Biochemist: The surface our antibody Fv covers is a patch of helices and loops on a helix-hairpin-helix domain-containing protein from Bacillaceae.

The target sequence is: MSSNPKLPLTQNEKTKLRKAKVKISEVHTLSTEQLAQMLNIPDERARTVKGLAEFQTVPSIGYKLAEKLVCRLNIYTLKEIKDKNGADLFDDLEQHLGVWTDGCVLFSP

The starting heavy (HC) and light (LC) variable domains are: VH: QVQLVQSGAEVKKPGASVKVSCKASGFTFTKYFMHWVRQAPGQRLEWMGWILLTLGRTIYDAKFQGRVTITRDTSASTAYMELSSLRSEDTAVYYCARASGSARIFDVWGQGTLVTVSS VL: DIVMTQSPDSLAVSLGERATINCKSSQSLYDSDTGRNLLAWYQQKPGQPPKLLIYWASTRYSGVPDRFSGSGSGTDFTLTISSLQAEDVAVYYCKQGLEGFTFGGGTKVEIK

This is the structural model for those sequences.
Amino acid sequence: MSSNPKLPLTQNEKTKLRKAKVKISEVHTLSTEQLAQMLNIPDERARTVKGLAEFQTVPSIGYKLAEKLVCRLNIYTLKEIKDKNGADLFDDLEQHLGVWTDGCVLFSP
Amino acid sequence: QVQLVQSGAEVKKPGASVKVSCKASGFTFTKYFMHWVRQAPGQRLEWMGWILLTLGRTIYDAKFQGRVTITRDTSASTAYMELSSLRSEDTAVYYCARASGSARIFDVWGQGTLVTVSS
Amino acid sequence: DIVMTQSPDSLAVSLGERATINCKSSQSLYDSDTGRNLLAWYQQKPGQPPKLLIYWASTRYSGVPDRFSGSGSGTDFTLTISSLQAEDVAVYYCKQGLEGFTFGGGTKVEIK
Repeated sequence: MSSNPKLPLTQNEKTKLRKAKVKISEVHTLSTEQLAQMLNIPDERARTVKGLAEFQTVPSIGYKLAEKLVCRLNIYTLKEIKDKNGADLFDDLEQHLGVWTDGCVLFSP
Repeated sequence: QVQLVQSGAEVKKPGASVKVSCKASGFTFTKYFMHWVRQAPGQRLEWMGWILLTLGRTIYDAKFQGRVTITRDTSASTAYMELSSLRSEDTAVYYCARASGSARIFDVWGQGTLVTVSS
Repeated sequence: DIVMTQSPDSLAVSLGERATINCKSSQSLYDSDTGRNLLAWYQQKPGQPPKLLIYWASTRYSGVPDRFSGSGSGTDFTLTISSLQAEDVAVYYCKQGLEGFTFGGGTKVEIK
């Protein structure tokens, strides 16, 4: 897989990935537990980073849609999407996008 | 039950190598890091390195760089630590330990493997 | 490299009395990304692997009795056993997890 996902990582987090010899494109393969330990981040942030990485493995899902899935709908895995009716998912997204502000603070300590 | 079971005690001569195994059960092996820590008689614990069990990537403490090799076999849920060019000061109990989460803690430990290096 | 220094090397305390163990790091263990100090305390009895007691300097691990508490921040940390029990005879180690992993030299706790 050649494309890198867009991930809202700090410089310290990027450095920790490099020290562990983990590419940005490989983050989706790691567990939340591994990411939390590797990056020294709270479990909630690790779950967010994991979800963003996983959704962006799908060519039609870019960062903005991945962010909305993870941060606004609390959907973290492709399995969760596959278990939902596609029309229901789009209806949920349209409804939530119409009323929500950014609730996901990915770069703020 | 979550556990780590290590291979049995070993006696080695200086200059040899030793390979210690650590078999995991009761949890999803590839979701964690595995660490190796040793303790010489009467001494403090020394961290040797870790392996990212999903990808097999490793980091070693500078003290052991060049002599230690940490590997895993995901199909067997087993991690390995090999220490080469053994010396008498390598006599120690060697532990594997599971780590995860933001606290960077060792929450599950193997029972330890005594490696004795004597001529 | 972060150096971890424990004091005292050994400590004799009467049953039911307070035991206090100190740990000092050569640099701050505060991690700005989590707002936590990456210091843990382990208990080790003879012939056994270490057992986790405290993480993030003051958070008790699951199943650890209330008599164990941790405090401190930055470079200075303390483990307290408020009422020593017979089963608490062990060697106690602090460990930093900020850069690599470094254990302190240990503190042996005995009953007086």

Structural biologist: All structures and effects on binding here are computed, not measured. Numbering runs sequentially along each chain, and residues without HC or LC belong to the target. Each trial is compared with the reference, the best design so far.

Biochemist: Should I expect HC L to S at position 52, S to L at 102 and R to N at 104 to boost binding?

Structural biologist: No, expect a steep decline. HC L52 lies against L30, Q34 and M38, HC R104 hydrogen-bonds to Q37 and N40, and HC S102 only grazes the target. Shortening the first two may cost those contacts, but the variant cannot be placed reliably.

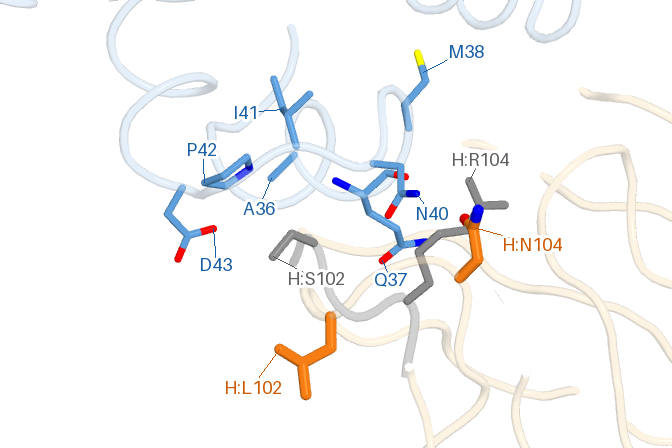
HC R to N at 104 and S to L at 102 near Q37, N40 and D43, with old side chains gray, new ones orange and target residues blue. Each close-up shows one of several predicted models, with close polar atoms joined by dashes; the text goes by what most predictions agree on, which may be fewer bonds.

Biochemist: Could you tell me whether HC G to N at position 101 is likely to hurt the interaction?

Structural biologist: Yes, it likely hurts badly, leaving no dependable pose. HC G101 makes a backbone-to-backbone hydrogen bond with E33. Such a close approach may leave no room for a side chain, or need glycine's flexibility.

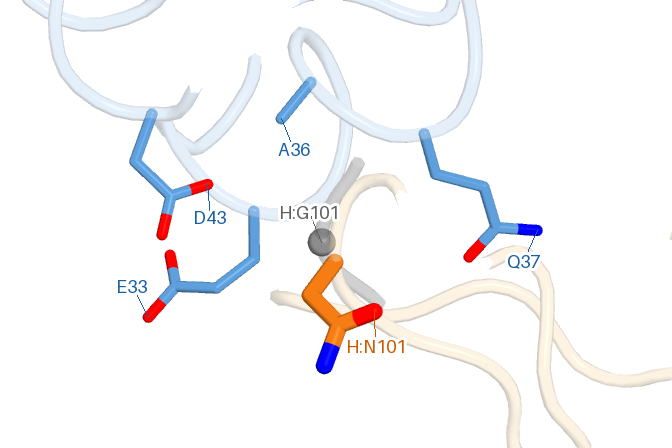
HC G to N at 101 near E33 and Q37.

Biochemist: Would HC L to F at positions 52 and 55, with LC L to N at 98, disrupt binding?

Structural biologist: Yes, severe disruption is predicted, and the new contacts are uncertain. Both HC leucines rest on L30, where two rings may be too bulky. LC L98 only brushes N40.

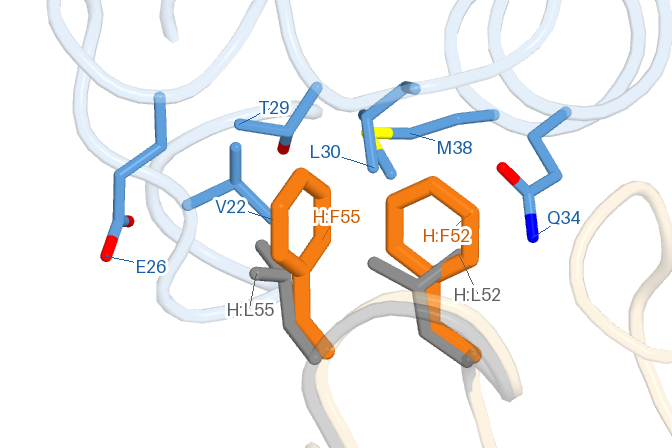
HC L to F at 52 and 55 near L30 and M38, overlaid on the reference pose.

Biochemist: Should I expect a boost from HC K to E at position 31, with LC D to E at 33 and T to I at 34?

Structural biologist: Yes, a boost is likely, and this becomes the reference. HC E31 keeps the backbone hydrogen bond to S31, which needs no particular charge. The longer LC E33 trades a salt bridge with K16 for one with R45 and reaches I41, though it stays near the like-charged E13. LC I34 covers N40 and I41, as threonine did. Nearby, LC D31 gains a hydrogen bond to N40, while HC S100 loses one to Q37. No single replacement can be credited.

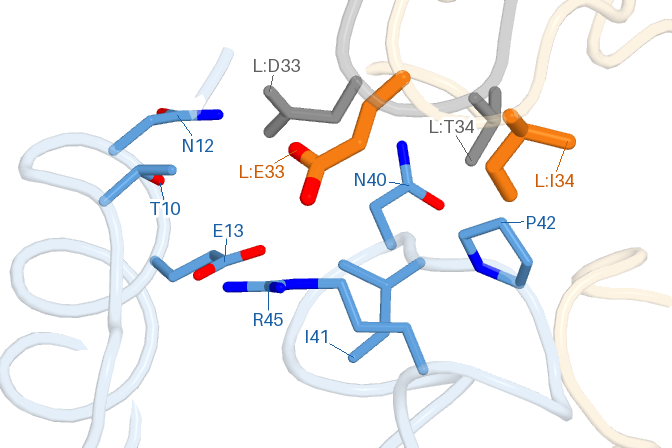
LC D to E at 33 and T to I at 34 near E13, I41 and R45.

Biochemist: Are HC G to A at position 101 and R to G at 104, with LC I to T at 34, likely to hurt?

Structural biologist: Yes, they likely hurt greatly, and no convincing complex emerges. Alanine adds bulk beside E33, and glycine removes the arginine that bonds to Q37's backbone. I suspect those two, since the starting design accommodates LC T34.

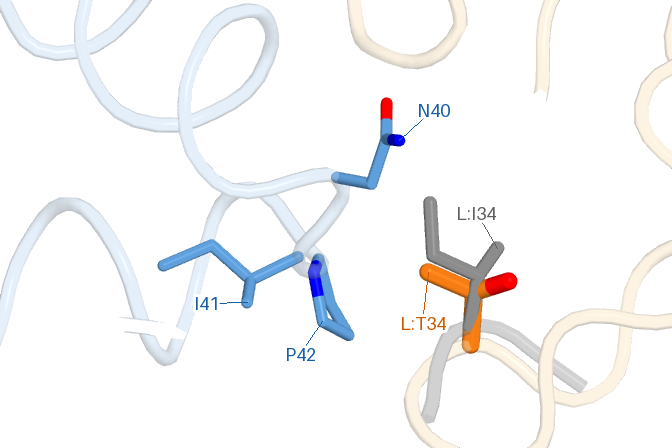
LC I to T at 34 near N40, I41 and P42.

Biochemist: Would HC A to G at position 99 and LC E to L at 33 disrupt binding?

Structural biologist: No, predicted binding looks undisturbed, and the reference stays. Either residue at HC 99 hardly reaches Q37. LC L33 gives up the R45 salt bridge but escapes E13 and sits against I41 and P42, plausibly an even trade.

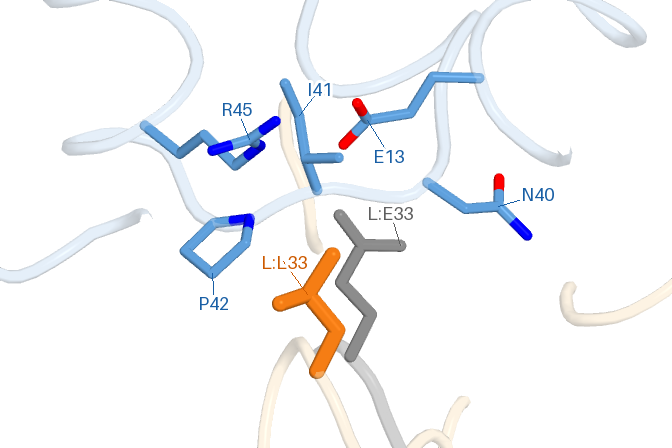
LC E to L at 33 near I41, P42 and R45.

Biochemist: Should I expect HC F to L at position 33, T to V at 54 and L to E at 55 to boost binding?

Structural biologist: No, expect a sharp decline, with no trustworthy pose. HC F33 spans Q34, Q37 and M38, which leucine may cover less well. Valine lacks the hydroxyl HC T54 offers Q34, and glutamate puts negative charge beside V22, L30 and the acidic E26. Any of these could be responsible.

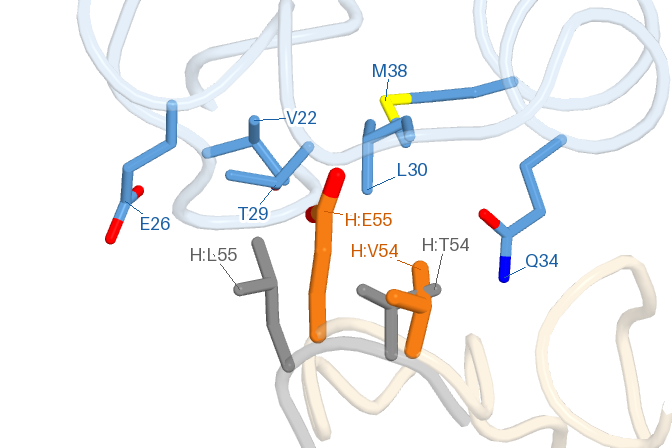
HC T to V at 54 and L to E at 55 near E26, L30 and Q34, overlaid on the reference pose.

Biochemist: Could you say whether HC H to Y at position 35, G to L at 101 and R to H at 104 are likely to hurt?

Structural biologist: Yes, they likely do great harm, and the binding mode is unresolved. HC H35 and HC R104 both hydrogen-bond to Q37, and their substitutes differ in reach. Leucine at HC 101 may also crowd E33, as I suspect asparagine does.

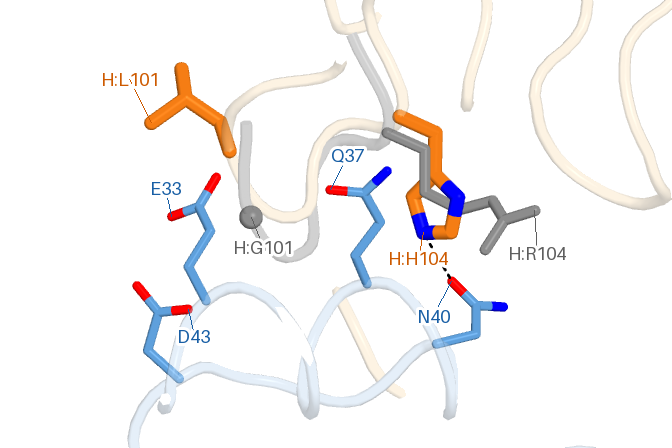
HC R to H at 104 and G to L at 101 near E33, Q37 and N40.

Biochemist: Would HC L to D at position 52 disrupt binding?

Structural biologist: Yes, this alone is predicted to disrupt it severely, leaving no credible placement. Leucine nestles against L30 and Q34. Aspartate would presumably lose that nonpolar contact and bury a charge without a partner.

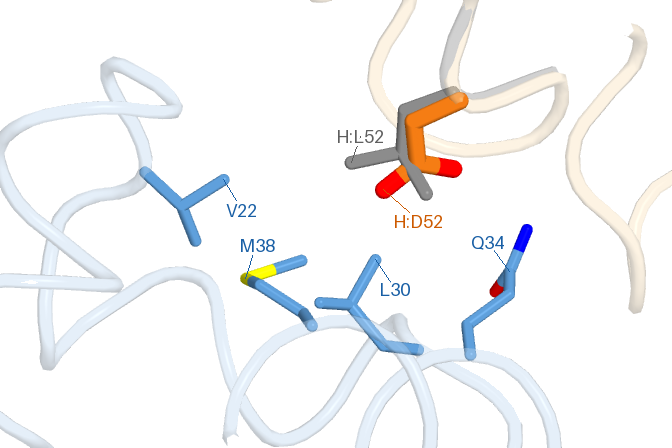
HC L to D at 52 near L30, Q34 and M38, overlaid on the reference pose.

Biochemist: Should I expect a boost from HC T to L at position 30 and Y to L at 32?

Structural biologist: No, expect a decline. Both positions keep their backbone hydrogen bonds to Q34, and HC L32 now leans on E33. HC G101 loses its bond to E33, while HC S102 gains one to D43. That shift might matter, but the contacts don't settle it.

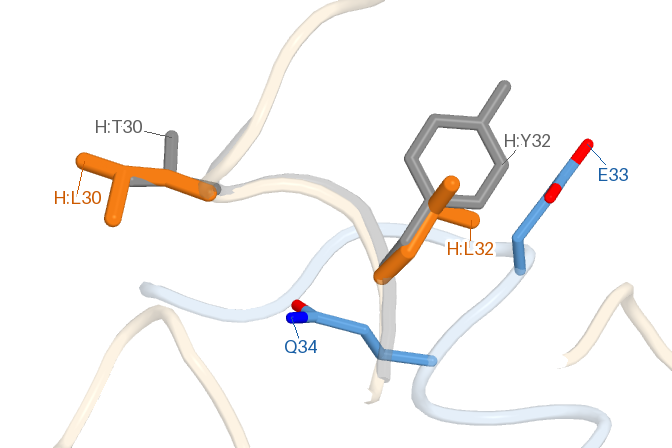
HC T to L at 30 and Y to L at 32 near E33 and Q34.

Biochemist: Are HC T to I at position 54, S to E at 100 and R to S at 104 likely to hurt?

Structural biologist: Yes, a heavy loss is likely, with the pose in doubt. Isoleucine cannot make HC T54's hydrogen bond to Q34, glutamate could repel the nearby E33, and serine is probably too short to reach Q37's backbone. Their effects can't be separated.

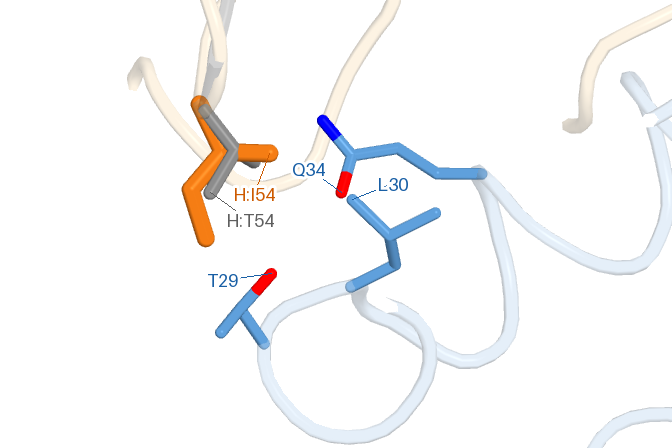
HC T to I at 54 near T29, L30 and Q34, overlaid on the reference pose.

Biochemist: Would HC Y to F at position 32, L to I at 52 and L to Y at 55 disrupt binding?

Structural biologist: Yes, major disruption is predicted, and no firm pose is found. HC Y32 bonds to Q34 through its backbone, which phenylalanine could also do. Earlier branching at HC 52 or a ring at HC 55 might spoil the fit around L30, so hydrophobicity alone may not suffice.

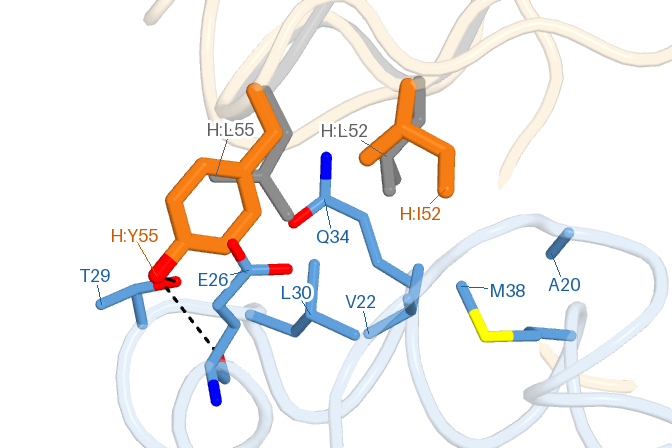
HC L to I at 52 and L to Y at 55 near V22, L30 and M38, overlaid with the target.

Biochemist: Should I expect HC L to R at position 55 and LC L to G at 98 to boost binding?

Structural biologist: No, expect a large drop, without a reliable structure. Arginine could in principle pair with E26, but it displaces a leucine suited to V22 and L30. LC L98 has little contact to lose, though glycine could loosen its loop.

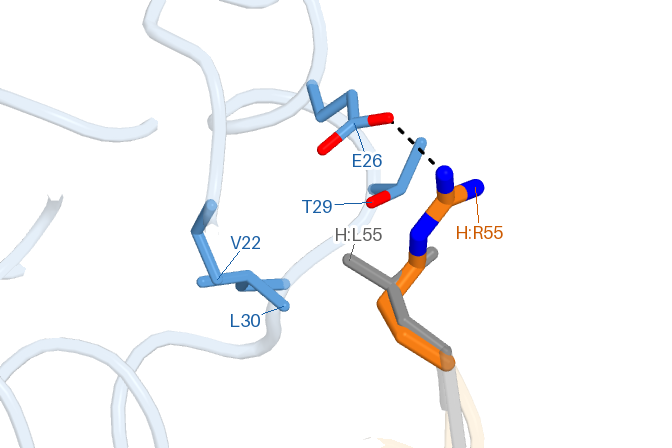
HC L to R at 55 near V22, E26 and L30.

Biochemist: Could you tell me whether HC H to D at position 35 is likely to hurt?

Structural biologist: No, it should actually help, and it becomes the reference. The shorter aspartate gives up histidine's hydrogen bond to Q37, while HC S102 gains one to D43. That bond also appears in the weaker-predicted variant with leucines at HC 30 and 32, so the contacts don't fully explain the gain.

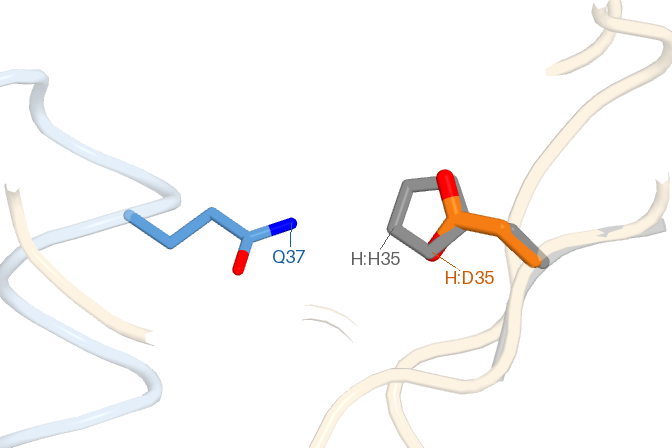
HC H to D at 35 beside Q37.

Biochemist: Would HC R to M at position 57 disrupt binding?

Structural biologist: Yes, drastic disruption is predicted, and the complex becomes uncertain. HC R57 forms a salt bridge with E26 and a hydrogen bond to K21's backbone. Methionine is long but can supply neither, suggesting that the charged tip matters.

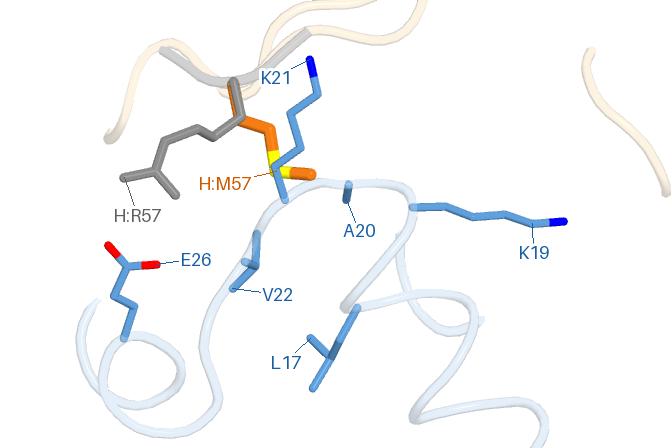
HC R to M at 57 near K21 and E26, overlaid on the reference pose.

Biochemist: Should I expect LC E to R at position 33 to boost binding?

Structural biologist: No, expect essentially no change, so the reference stays. Arginine pairs with E13 and bonds to N40's backbone, but loses the R45 and I41 contacts and approaches the positive K16. HC W50 and HC R104 also lose some packing. With both charges nearby on the target, either sign seems to bring a partner and a penalty.

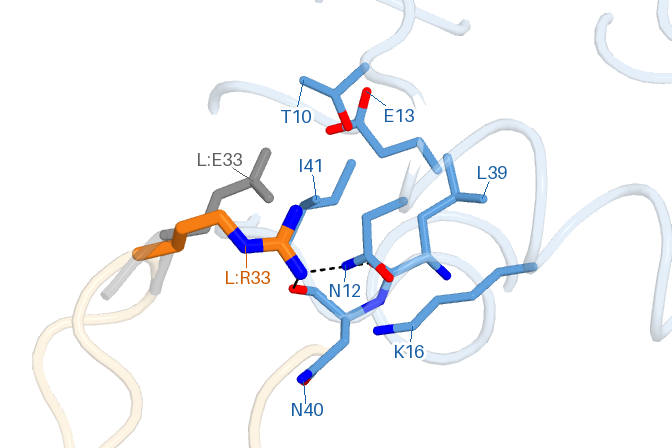
LC E to R at 33 near E13, K16 and N40.

Biochemist: Are HC D to H at position 35, with LC E to D at 33 and F to Y at 101, likely to hurt?

Structural biologist: Yes, they likely hurt. HC H35 and LC Y101 both gain hydrogen bonds to Q37, but HC W50 shifts from Q37 to A20, and the shorter LC D33 loses R45 and I41. Undoing the aspartate at HC 35 may contribute. Extra bonds to Q37 are no guarantee of a gain.

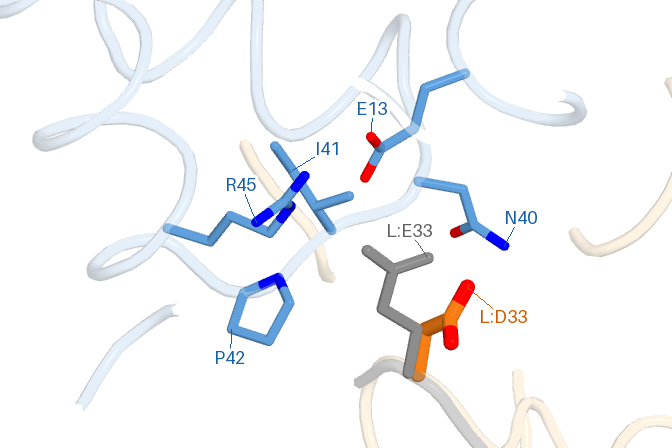
LC E to D at 33 near I41, P42 and R45.

Biochemist: Would LC D to N at position 31 and I to T at 34 disrupt binding?

Structural biologist: No, they are predicted to enhance it, giving a new reference. LC N31 keeps a hydrogen bond to N40 and adds one to its backbone, plausibly because an amide can donate as well as accept. LC T34 still touches I41 and P42, and HC L52 regains M38, although LC E33 loses R45 and I41. The two replacements share the credit.

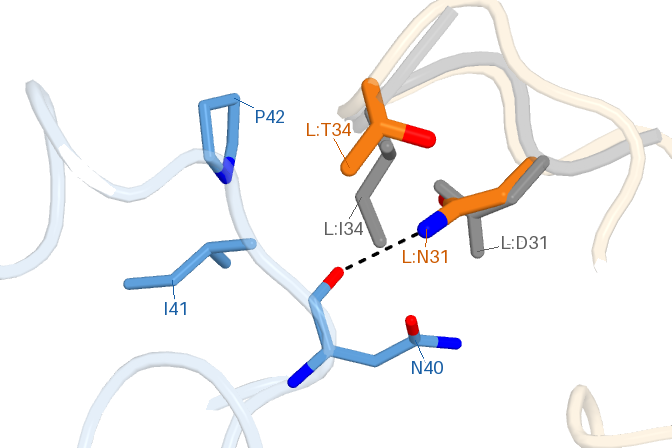
LC D to N at 31 and I to T at 34 near N40, I41 and P42.

Biochemist: Which design comes out best overall?

Structural biologist: That last one, with a confidently modelled interface and far better predicted binding than the start. It carries HC K to E at 31 and H to D at 35, plus LC D to N at 31 and D to E at 33. LC 34 is back to threonine.

Its sequences are: VH: QVQLVQSGAEVKKPGASVKVSCKASGFTFTEYFMDWVRQAPGQRLEWMGWILLTLGRTIYDAKFQGRVTITRDTSASTAYMELSSLRSEDTAVYYCARASGSARIFDVWGQGTLVTVSS VL: DIVMTQSPDSLAVSLGERATINCKSSQSLYNSETGRNLLAWYQQKPGQPPKLLIYWASTRYSGVPDRFSGSGSGTDFTLTISSLQAEDVAVYYCKQGLEGFTFGGGTKVEIK

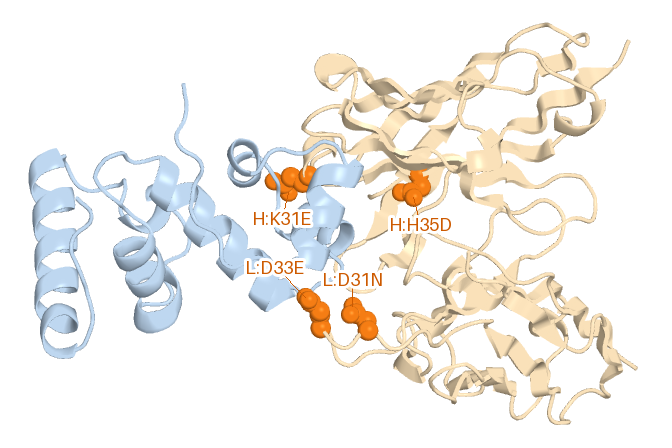
The final complex, with the target pale blue, the binder pale orange and side chains that differ from the start as orange spheres.

Biochemist: So what does this target want from a binder?

Structural biologist: The predictions favor close nonpolar packing on V22, L30 and M38, from leucines at HC 52 and 55 and phenylalanine at HC 33. Polar contacts surround it: HC T54 and the backbone of HC 30 and 32 hold Q34, HC R57 holds E26 and K21, and HC R104 holds Q37. They also favor glycine at HC 101, aspartate at HC 35, and asparagine at LC 31 facing N40, paired with threonine at LC 34. LC 33 is forgiving, accepting glutamate, leucine or arginine.

The clearest things to avoid, each tested alone, are aspartate at HC 52, asparagine at HC 101 and methionine at HC 57. Rings or charges at HC 55 and losing HC F33, HC T54 or HC R104 also look risky, though those predictions come only from combined replacements.